User: What surface does this antibody Fv cover on its target, a transcriptional regulator from Archaeoglobi?

Target, possibly one domain of the protein: MLLREELFTQSGNEKGKKVLKLLARSGVCEVLFKLETGPRKFSQLMFDVKINPGALSRHLKTLVELGAVSKNDLEMYELTEYGRELISILRQFFEVGDYSKLRIRTSYFE

Starting Fv: VH: QVQLQQSDAELVKPGASVKISCKASGYSFNPNAIHWVKQKPEQGLEWIGYILAAADFKKYNEKFKGKATLTADKSSSTAYMQLNSLTSEDSAVYFCKMGAPGYWGQGTTLTVSS VL: DIVMTQSQKFMSTSLGNRVSVTCKASQNVIFRVAWFQQKPGQSPKTLIYSASYRASGVPDRFTGSGSGTDFTLTINNVQSEDLAEYFCQQSYRLPHTFGGGTKLEIK

Computed backbone of the complex, before any changes:
Amino acid sequence: MLLREELFTQSGNEKGKKVLKLLARSGVCEVLFKLETGPRKFSQLMFDVKINPGALSRHLKTLVELGAVSKNDLEMYELTEYGRELISILRQFFEVGDYSKLRIRTSYFE
Amino acid sequence: QVQLQQSDAELVKPGASVKISCKASGYSFNPNAIHWVKQKPEQGLEWIGYILAAADFKKYNEKFKGKATLTADKSSSTAYMQLNSLTSEDSAVYFCKMGAPGYWGQGTTLTVSS
Amino acid sequence: DIVMTQSQKFMSTSLGNRVSVTCKASQNVIFRVAWFQQKPGQSPKTLIYSASYRASGVPDRFTGSGSGTDFTLTINNVQSEDLAEYFCQQSYRLPHTFGGGTKLEIK
Repeated sequence: MLLREELFTQSGNEKGKKVLKLLARSGVCEVLFKLETGPRKFSQLMFDVKINPGALSRHLKTLVELGAVSKNDLEMYELTEYGRELISILRQFFEVGDYSKLRIRTSYFE
Repeated sequence: QVQLQQSDAELVKPGASVKISCKASGYSFNPNAIHWVKQKPEQGLEWIGYILAAADFKKYNEKFKGKATLTADKSSSTAYMQLNSLTSEDSAVYFCKMGAPGYWGQGTTLTVSS
Repeated sequence: DIVMTQSQKFMSTSLGNRVSVTCKASQNVIFRVAWFQQKPGQSPKTLIYSASYRASGVPDRFTGSGSGTDFTLTINNVQSEDLAEYFCQQSYRLPHTFGGGTKLEIK
């Protein structure tokens, strides 16, 4: 992730904080990761994420309002390009924060 | 039913700028990312960029950075693309398109002529 | 940039036949391919998104298949209104890119 001057402005900092707060809510990252593998109906997400329908409904509403997720004309939820950028950032964030995630050195072909 | 209505055809001189509008409407409309696409006669389609007003977020094809500027007005559900420093190479039909549910505007023909 | 290649620029068929329009990506784009139909003098219309999901209002004789690098739009029982150019597009990486198009003629 390239830090930009916009991220250090007061306006950019407020938007970033809203995104971080949303992503920290239980189940939100899991919903985003599930959608990375394809569009999903509400019931599919509820089953796959193992999340109660009330919480899922609130998460999806907020993700749609944020513009990270959209509902298509088949009543399925899918990632927007912005949502895909968020997931890319999340992956980098989790990799930095996971000290125990060491690359196991195995000689596949040596 | 979602509809994307673009502004009328433009005839402009080299060096000028033009601003093309794309208004979204419909009872079931839920505004999403608006993509912009260029089509020249007998040539393929080129993706210019998109704007997502809900997230105040935009991305450009590097080829069009400095040429195109994308903006949006949430209150009117209208996206705009400004094209600067026009040349004959900018003569094309320009489409707006929703990312989801994948609806296309009717196109705006831009002719750049001396 | 990811290059989307439609190897057949022109295809000709008869009413009622089955045709397949192919699209090959230069890199793995997983399922992030859409198909569009553009009739002469008209804007494109979305037929298929995410490789295999038919857009609302698209007849079920249109099907999309494939993943990774090889994608196919199949038109069963071709009708006279299917006279059009067909484009694929990947949305996996920026910039999004389109195939060169396949023009379908109906005898």

Advisor: It covers a helical patch around target E81, Y82, R84 and E85, the strands and loop from S70 to E78, and the region around P39. All structures and outcomes here are model predictions, untested by experiment. Binder residues are marked HC or LC for the heavy or light chain and numbered sequentially, without an antibody scheme. Each mutant is compared with the parent sequence, the best design so far.

User: What does S to Y at LC position 91 do?

Advisor: The serine's backbone hydrogen-bonds to target R84. The change is computed to be unfavorable, so the parent sequence stays. The mutant cannot be placed reliably on the target, leaving the cause unclear.

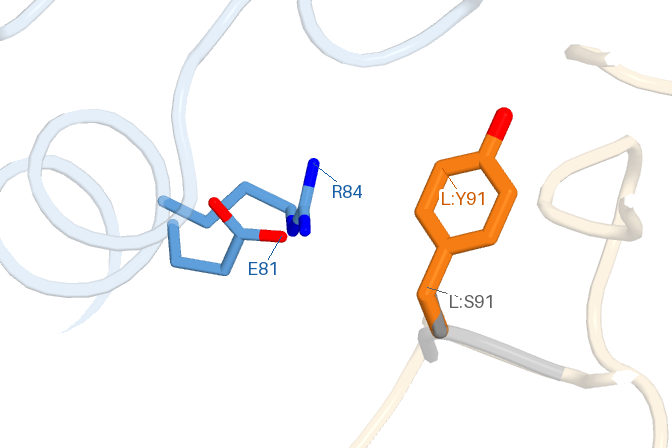
S to Y at LC position 91 near target E81 and R84, with the old side chain gray, the new one orange and target residues blue. In every panel, a dashed line is a polar contact in that particular model; some don't hold up in repeat predictions, and the text doesn't count them.

User: How about Y to R at HC position 50 with S to H at LC position 56?

Advisor: HC Y50 rests against target E81, while LC S56 touches target D73 and bonds to it through its backbone. The modelled interaction gets much weaker, and the pair is dropped. No dependable binding arrangement emerges, and neither change can be singled out.

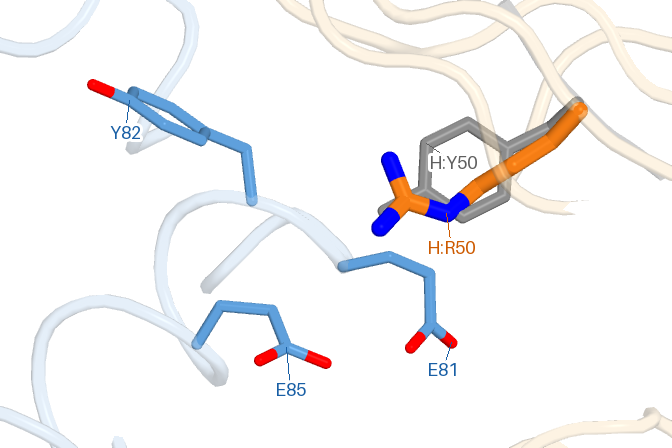
Y to R at HC position 50, overlaid on the parent's pose, with target E81, Y82 and E85.

User: And A to E at HC position 33?

Advisor: This CDR-H1 alanine has no consistent target contact. The change is computed to be highly favorable and enters the parent sequence. Glutamate lies against target T80 and E81, hydrogen-bonding to T80 and the backbone of E81 and Y82. Its carboxylate probably caps the exposed amides at the start of that helix, which would explain why an acid suits an already acidic patch.

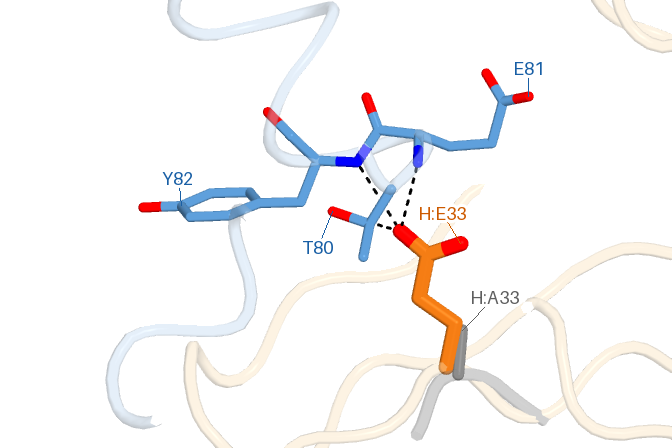
A to E at HC position 33, with target T80, E81 and Y82.

User: What about L to T at HC position 52 with Y to W at LC position 49?

Advisor: HC L52 touches target G67 and Y82. LC Y49, a framework residue, hydrogen-bonds to target N72 and touches L74. The pair is predicted to be harmful and is left out. Threonine keeps the leucine's partners and tryptophan spreads across target P39, N72, L74, M76 and E78, but the bond to N72 goes, as does the one from HC E33 to target T80. Broader contact may not repay those losses.

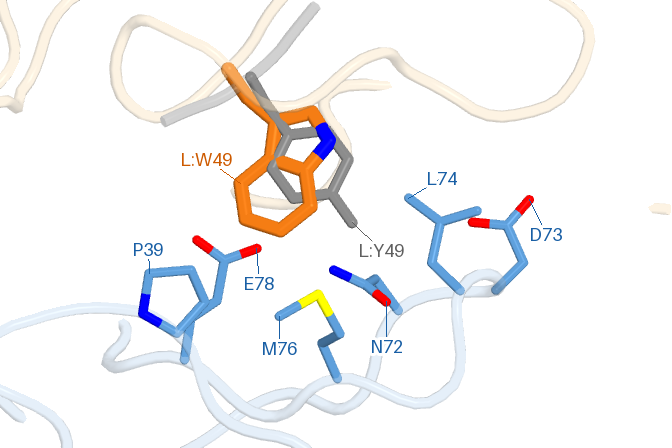
Y to W at LC position 49, with target P39, N72, L74, M76 and E78.

User: What happens with P to T at HC position 31?

Advisor: The proline sits against target E65. The modelled interaction is about the same, and the parent sequence keeps proline. Threonine reaches target V64 as well as E65, apparently to little effect.

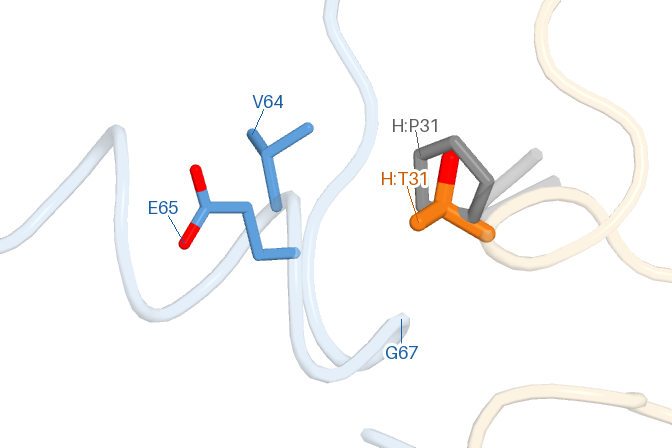
P to T at HC position 31, with target V64, E65 and G67.

User: And E to Y at HC position 33 with S to D at LC position 91?

Advisor: HC E33 bonds to target T80 and the adjoining helix backbone, and the LC S91 backbone bonds to target R84. This mutant is predicted to be very harmful and is discarded. Its placement is uncertain. Losing the proposed helix cap is a plausible cause, though the aspartate may contribute.

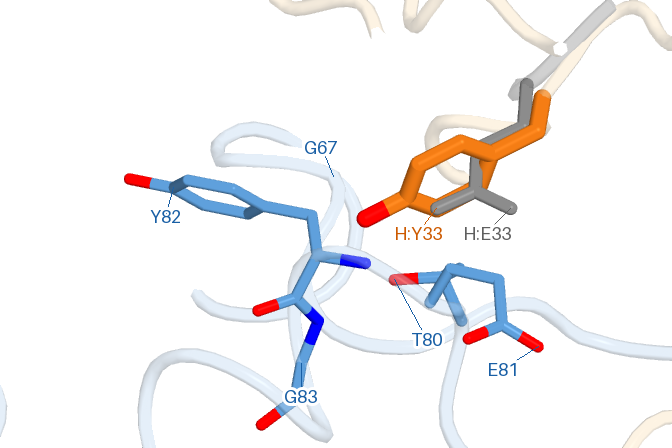
E to Y at HC position 33, overlaid on the parent's pose, with target T80, E81 and Y82.

User: What does S to Y at LC position 91 do now that HC E33 is present?

Advisor: The serine still has its backbone bond to target R84. This time the change is predicted to be harmless, though with no gain to carry forward. Tyrosine only grazes target E81 and R84, and LC Y92 also loses its backbone bond to R84. Anchoring by HC E33 may make the change easier to tolerate.

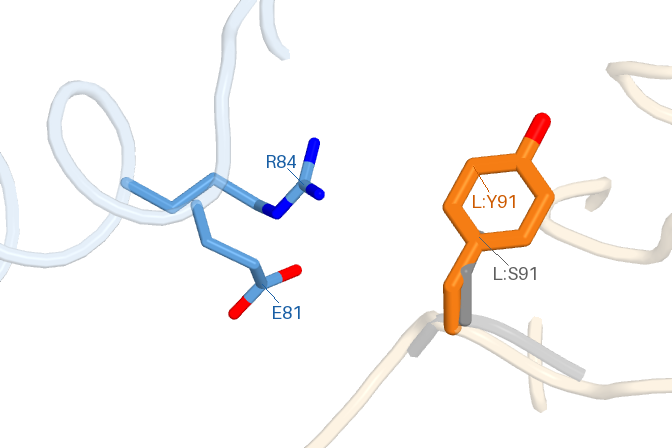
S to Y at LC position 91, with target E81 and R84.

User: How about E to L at HC position 33 with P to T at HC position 101?

Advisor: The glutamate bonds to target T80 and the backbone of E81 and Y82, and the proline touches target N72. The modelled interaction gets weaker, so neither change stays. Leucine still meets T80 and E81 but cannot form those hydrogen bonds, and threonine finds no steady partner. LC H96 also loses its bond to target E81. Packing alone seems a poor substitute for the polar contacts, although either change could be responsible.

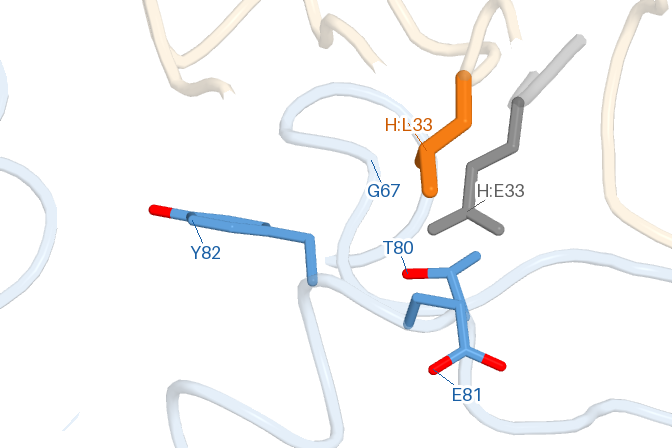
E to L at HC position 33, with target G67, T80, E81 and Y82.

User: And Y to R at LC position 53?

Advisor: This CDR-L2 tyrosine lies on target P39 and M76. Arginine is computed to be unfavorable and is not kept. It touches the same residues, but the backbone bonds from LC S56 to target D73 and from LC S91 to target R84 disappear. A ring probably suits this nonpolar patch better than a flexible, charged chain.

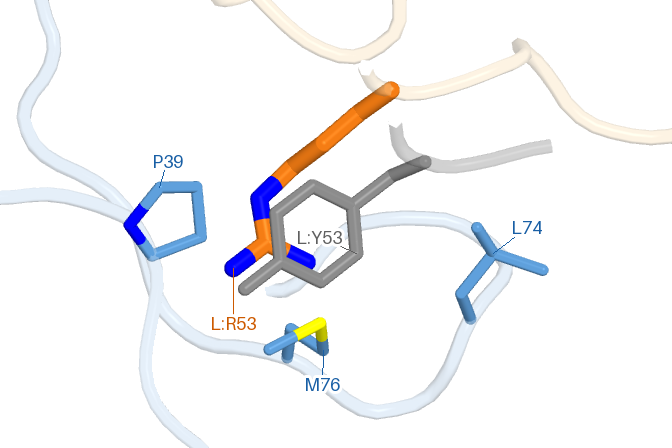
Y to R at LC position 53, with target P39, L74 and M76.

User: What about L to F at LC position 94?

Advisor: The leucine just brushes target E81. The change is predicted to be harmful, so leucine remains. Phenylalanine makes fuller contact with E81, but LC S91 loses its bond to target R84, perhaps because the ring shifts CDR-L3.

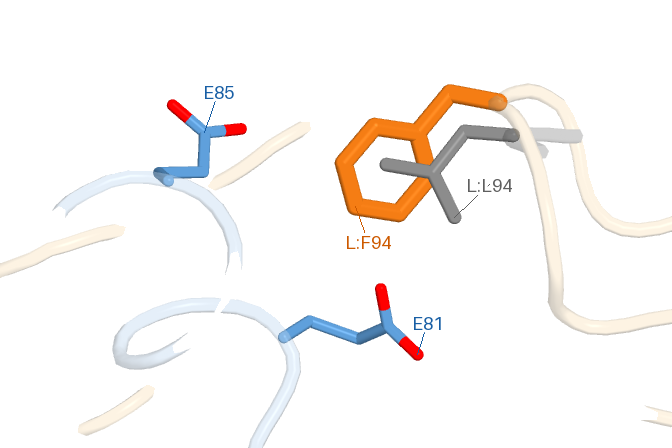
L to F at LC position 94, with target E81 and E85.

User: What does F to E at HC position 57 do?

Advisor: The ring rests on target Y82 and E85. With glutamate the modelled interaction gets weaker, and the parent sequence stands. The new side chain still touches Y82 but brings a negative charge near E85, so repulsion and lost aromatic packing are likely causes.

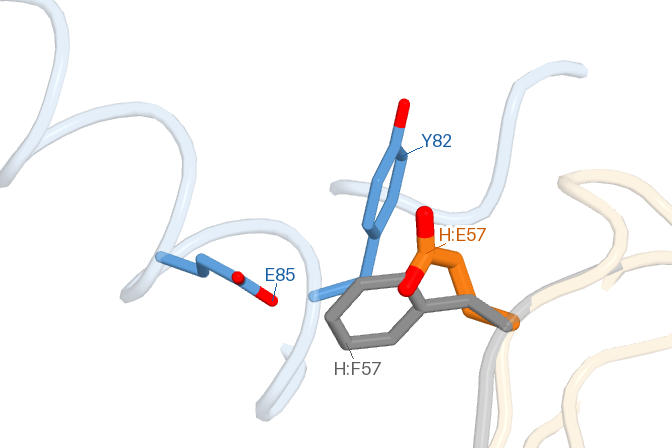
F to E at HC position 57, with target Y82 and E85.

User: And P to T at HC position 31 together with A to K at LC position 55?

Advisor: HC P31 contacts target E65, while LC A55 scarcely reaches target D73. The pair is predicted to be helpful, and both join the parent sequence. Threonine stays on E65 and lysine only skims D73, but LC Y49 now touches D73 and LC S56 gains a hydrogen bond to it. Since threonine alone is neutral, lysine appears to make the difference, possibly through its positive charge near that aspartate.

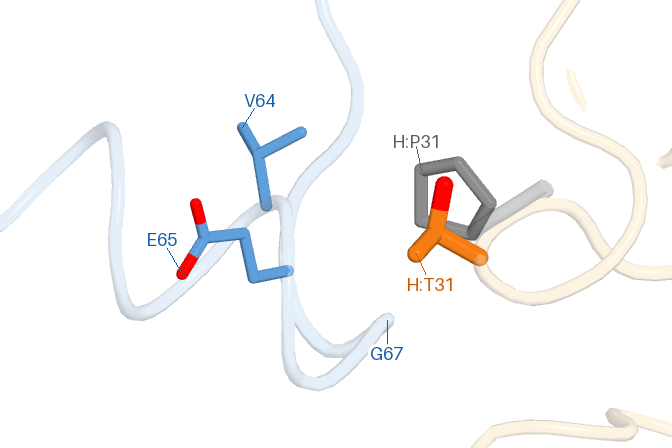
P to T at HC position 31, with target V64, E65 and G67.

User: How about Y to N at HC position 50 with K to R at LC position 55?

Advisor: HC Y50 touches target E81 and bonds to the backbone of target Y82, while LC K55 is at the edge of target D73. The pair is computed to be roughly neutral and is not adopted. Arginine forms a salt bridge with D73, but asparagine hardly reaches E81, and hydrogen bonds from HC E33 to target T80 and LC S56 to D73 are lost. Gains and losses may cancel.

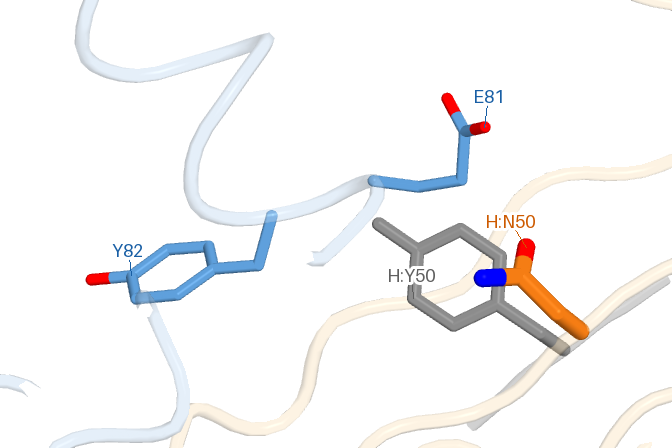
Y to N at HC position 50, with target E81 and Y82.

User: What about L to N at HC position 52 with A to P at HC position 100?

Advisor: The leucine sits against target G67 and Y82, and the alanine has only glancing contact with target S70. The modelled interaction gets stronger, so both changes are carried forward. Asparagine hydrogen-bonds to the G67 backbone while staying on Y82. Proline fits against target S70, N72 and E78, and HC N32 gains a bond to S70. The added bonds and a stiffer CDR-H3 could both help, but their shares cannot be separated.

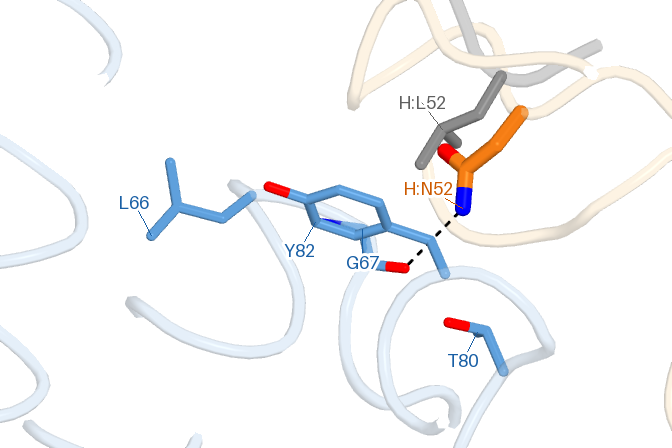
L to N at HC position 52, with target L66, G67, T80 and Y82.

User: And E to Y at HC position 33 with K to H at HC position 59?

Advisor: HC E33 bonds to the backbone of target E81 and Y82, and HC K59 forms a salt bridge with target E85. The combination is computed to be strongly unfavorable and is rejected. There is no trustworthy structure to inspect, but both interactions are probably lost.

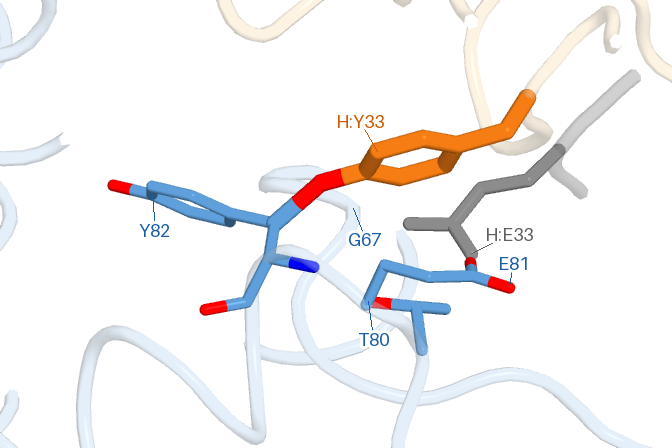
E to Y at HC position 33, with target G67, T80, E81 and Y82.

User: What happens with P to S at HC position 101 and S to I at LC position 91?

Advisor: The proline now touches target D73, and the serine's backbone bonds to target R84. Together the changes are predicted to be harmful, and neither is kept. Both new residues make only faint contact. LC R32 gains a salt bridge with target E81, but HC P100 and LC Y49 lose packing against target N72, suggesting a looser fit there.

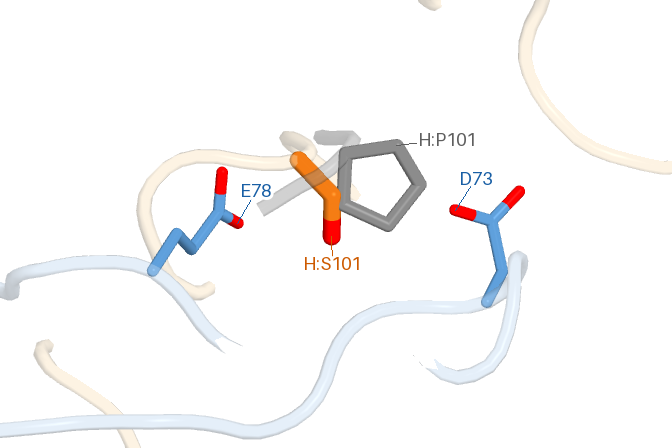
P to S at HC position 101, with target D73 and E78.

User: How about N to D at HC position 52 with Y to A at HC position 103?

Advisor: The asparagine bonds to the backbone of target G67 and touches Y82, while the tyrosine grazes target D73. The modelled interaction gets far weaker, so the parent sequence is unchanged. The mutant has no reliable placement. Aspartate lacks the amide that could donate a bond to G67, which may matter, but so may the missing tyrosine.

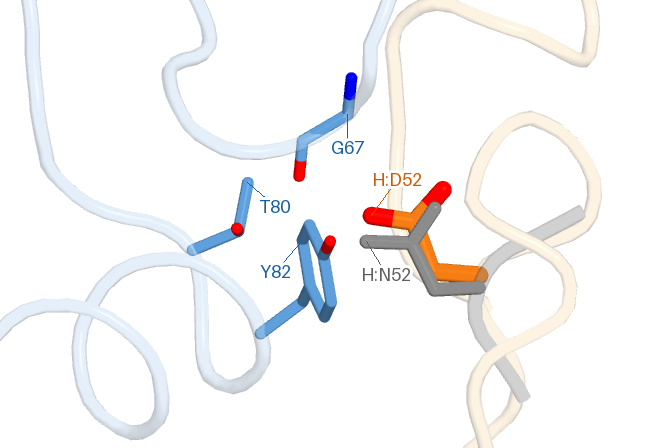
N to D at HC position 52, overlaid on the parent's pose, with target G67, T80 and Y82.

User: And P to F at HC position 100?

Advisor: The proline nestles against target S70, N72 and E78. Phenylalanine is computed to be unfavorable, so proline stays. The aromatic ring contacts target K71, N72 and E78, while HC N32 loses its bond to target S70 and LC Y49 its packing on N72. The extra bulk probably displaces these neighbors.

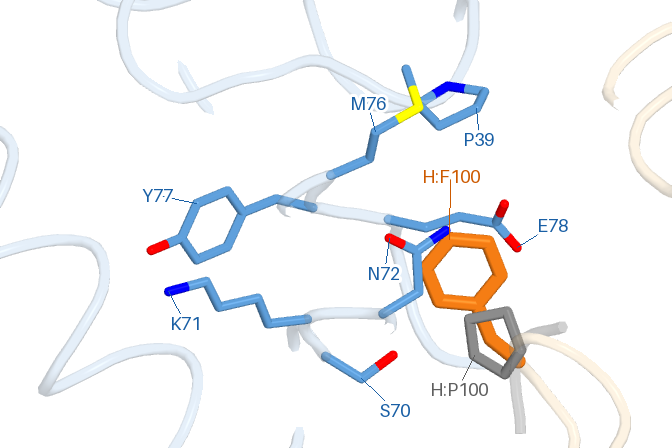
P to F at HC position 100, with target S70, K71, N72 and E78.

User: Which design comes out best overall?

Advisor: It combines P to T at HC position 31, A to E at HC position 33, L to N at HC position 52, A to P at HC position 100 and A to K at LC position 55. Its modelled interaction is much stronger than the starting design's, and its interface is predicted with confidence.

Final Fv: VH: QVQLQQSDAELVKPGASVKISCKASGYSFNTNEIHWVKQKPEQGLEWIGYINAAADFKKYNEKFKGKATLTADKSSSTAYMQLNSLTSEDSAVYFCKMGPPGYWGQGTTLTVSS VL: DIVMTQSQKFMSTSLGNRVSVTCKASQNVIFRVAWFQQKPGQSPKTLIYSASYRKSGVPDRFTGSGSGTDFTLTINNVQSEDLAEYFCQQSYRLPHTFGGGTKLEIK

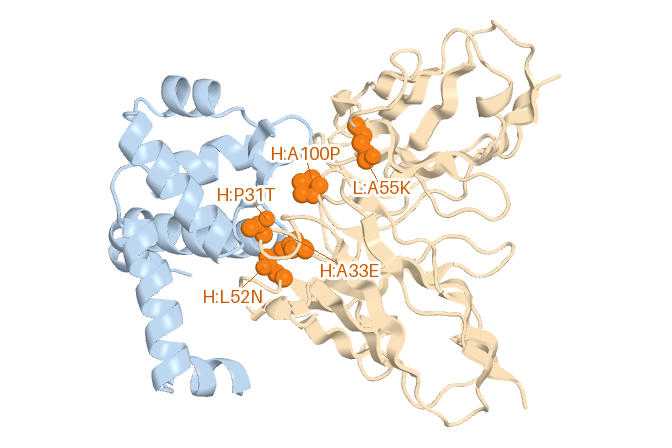
The whole final complex, with the target pale blue, the binder pale orange and side chains that differ from the start as orange spheres.

User: So what does this target want from a binder?

Advisor: Above all, the predictions favor glutamate at HC position 33, bonding to the backbone of target E81 and Y82. Nearby they favor an aromatic ring at HC position 57 and, as a pair, a neutral amide at HC position 52 for target G67 with a compact proline at HC position 100 for the strands. The best design also has HC K59 paired with target E85, LC H96 bonded to target E81, and the backbones of LC S91 and Y92 bonded to target R84.

Across the rest of the site, they favor a positive side chain at LC position 55 near target D73, with LC Y49 and S56 supplying hydrogen bonds, and tyrosine at LC position 53 over target P39 and M76.

They disfavor an acid at HC position 57, arginine at LC position 53, and phenylalanine at HC position 100 or LC position 94. Every mutant that gives up HC E33 also fares worse, though each carries another change. Larger side chains tend to be a poor trade in these models when their added contact costs existing hydrogen bonds.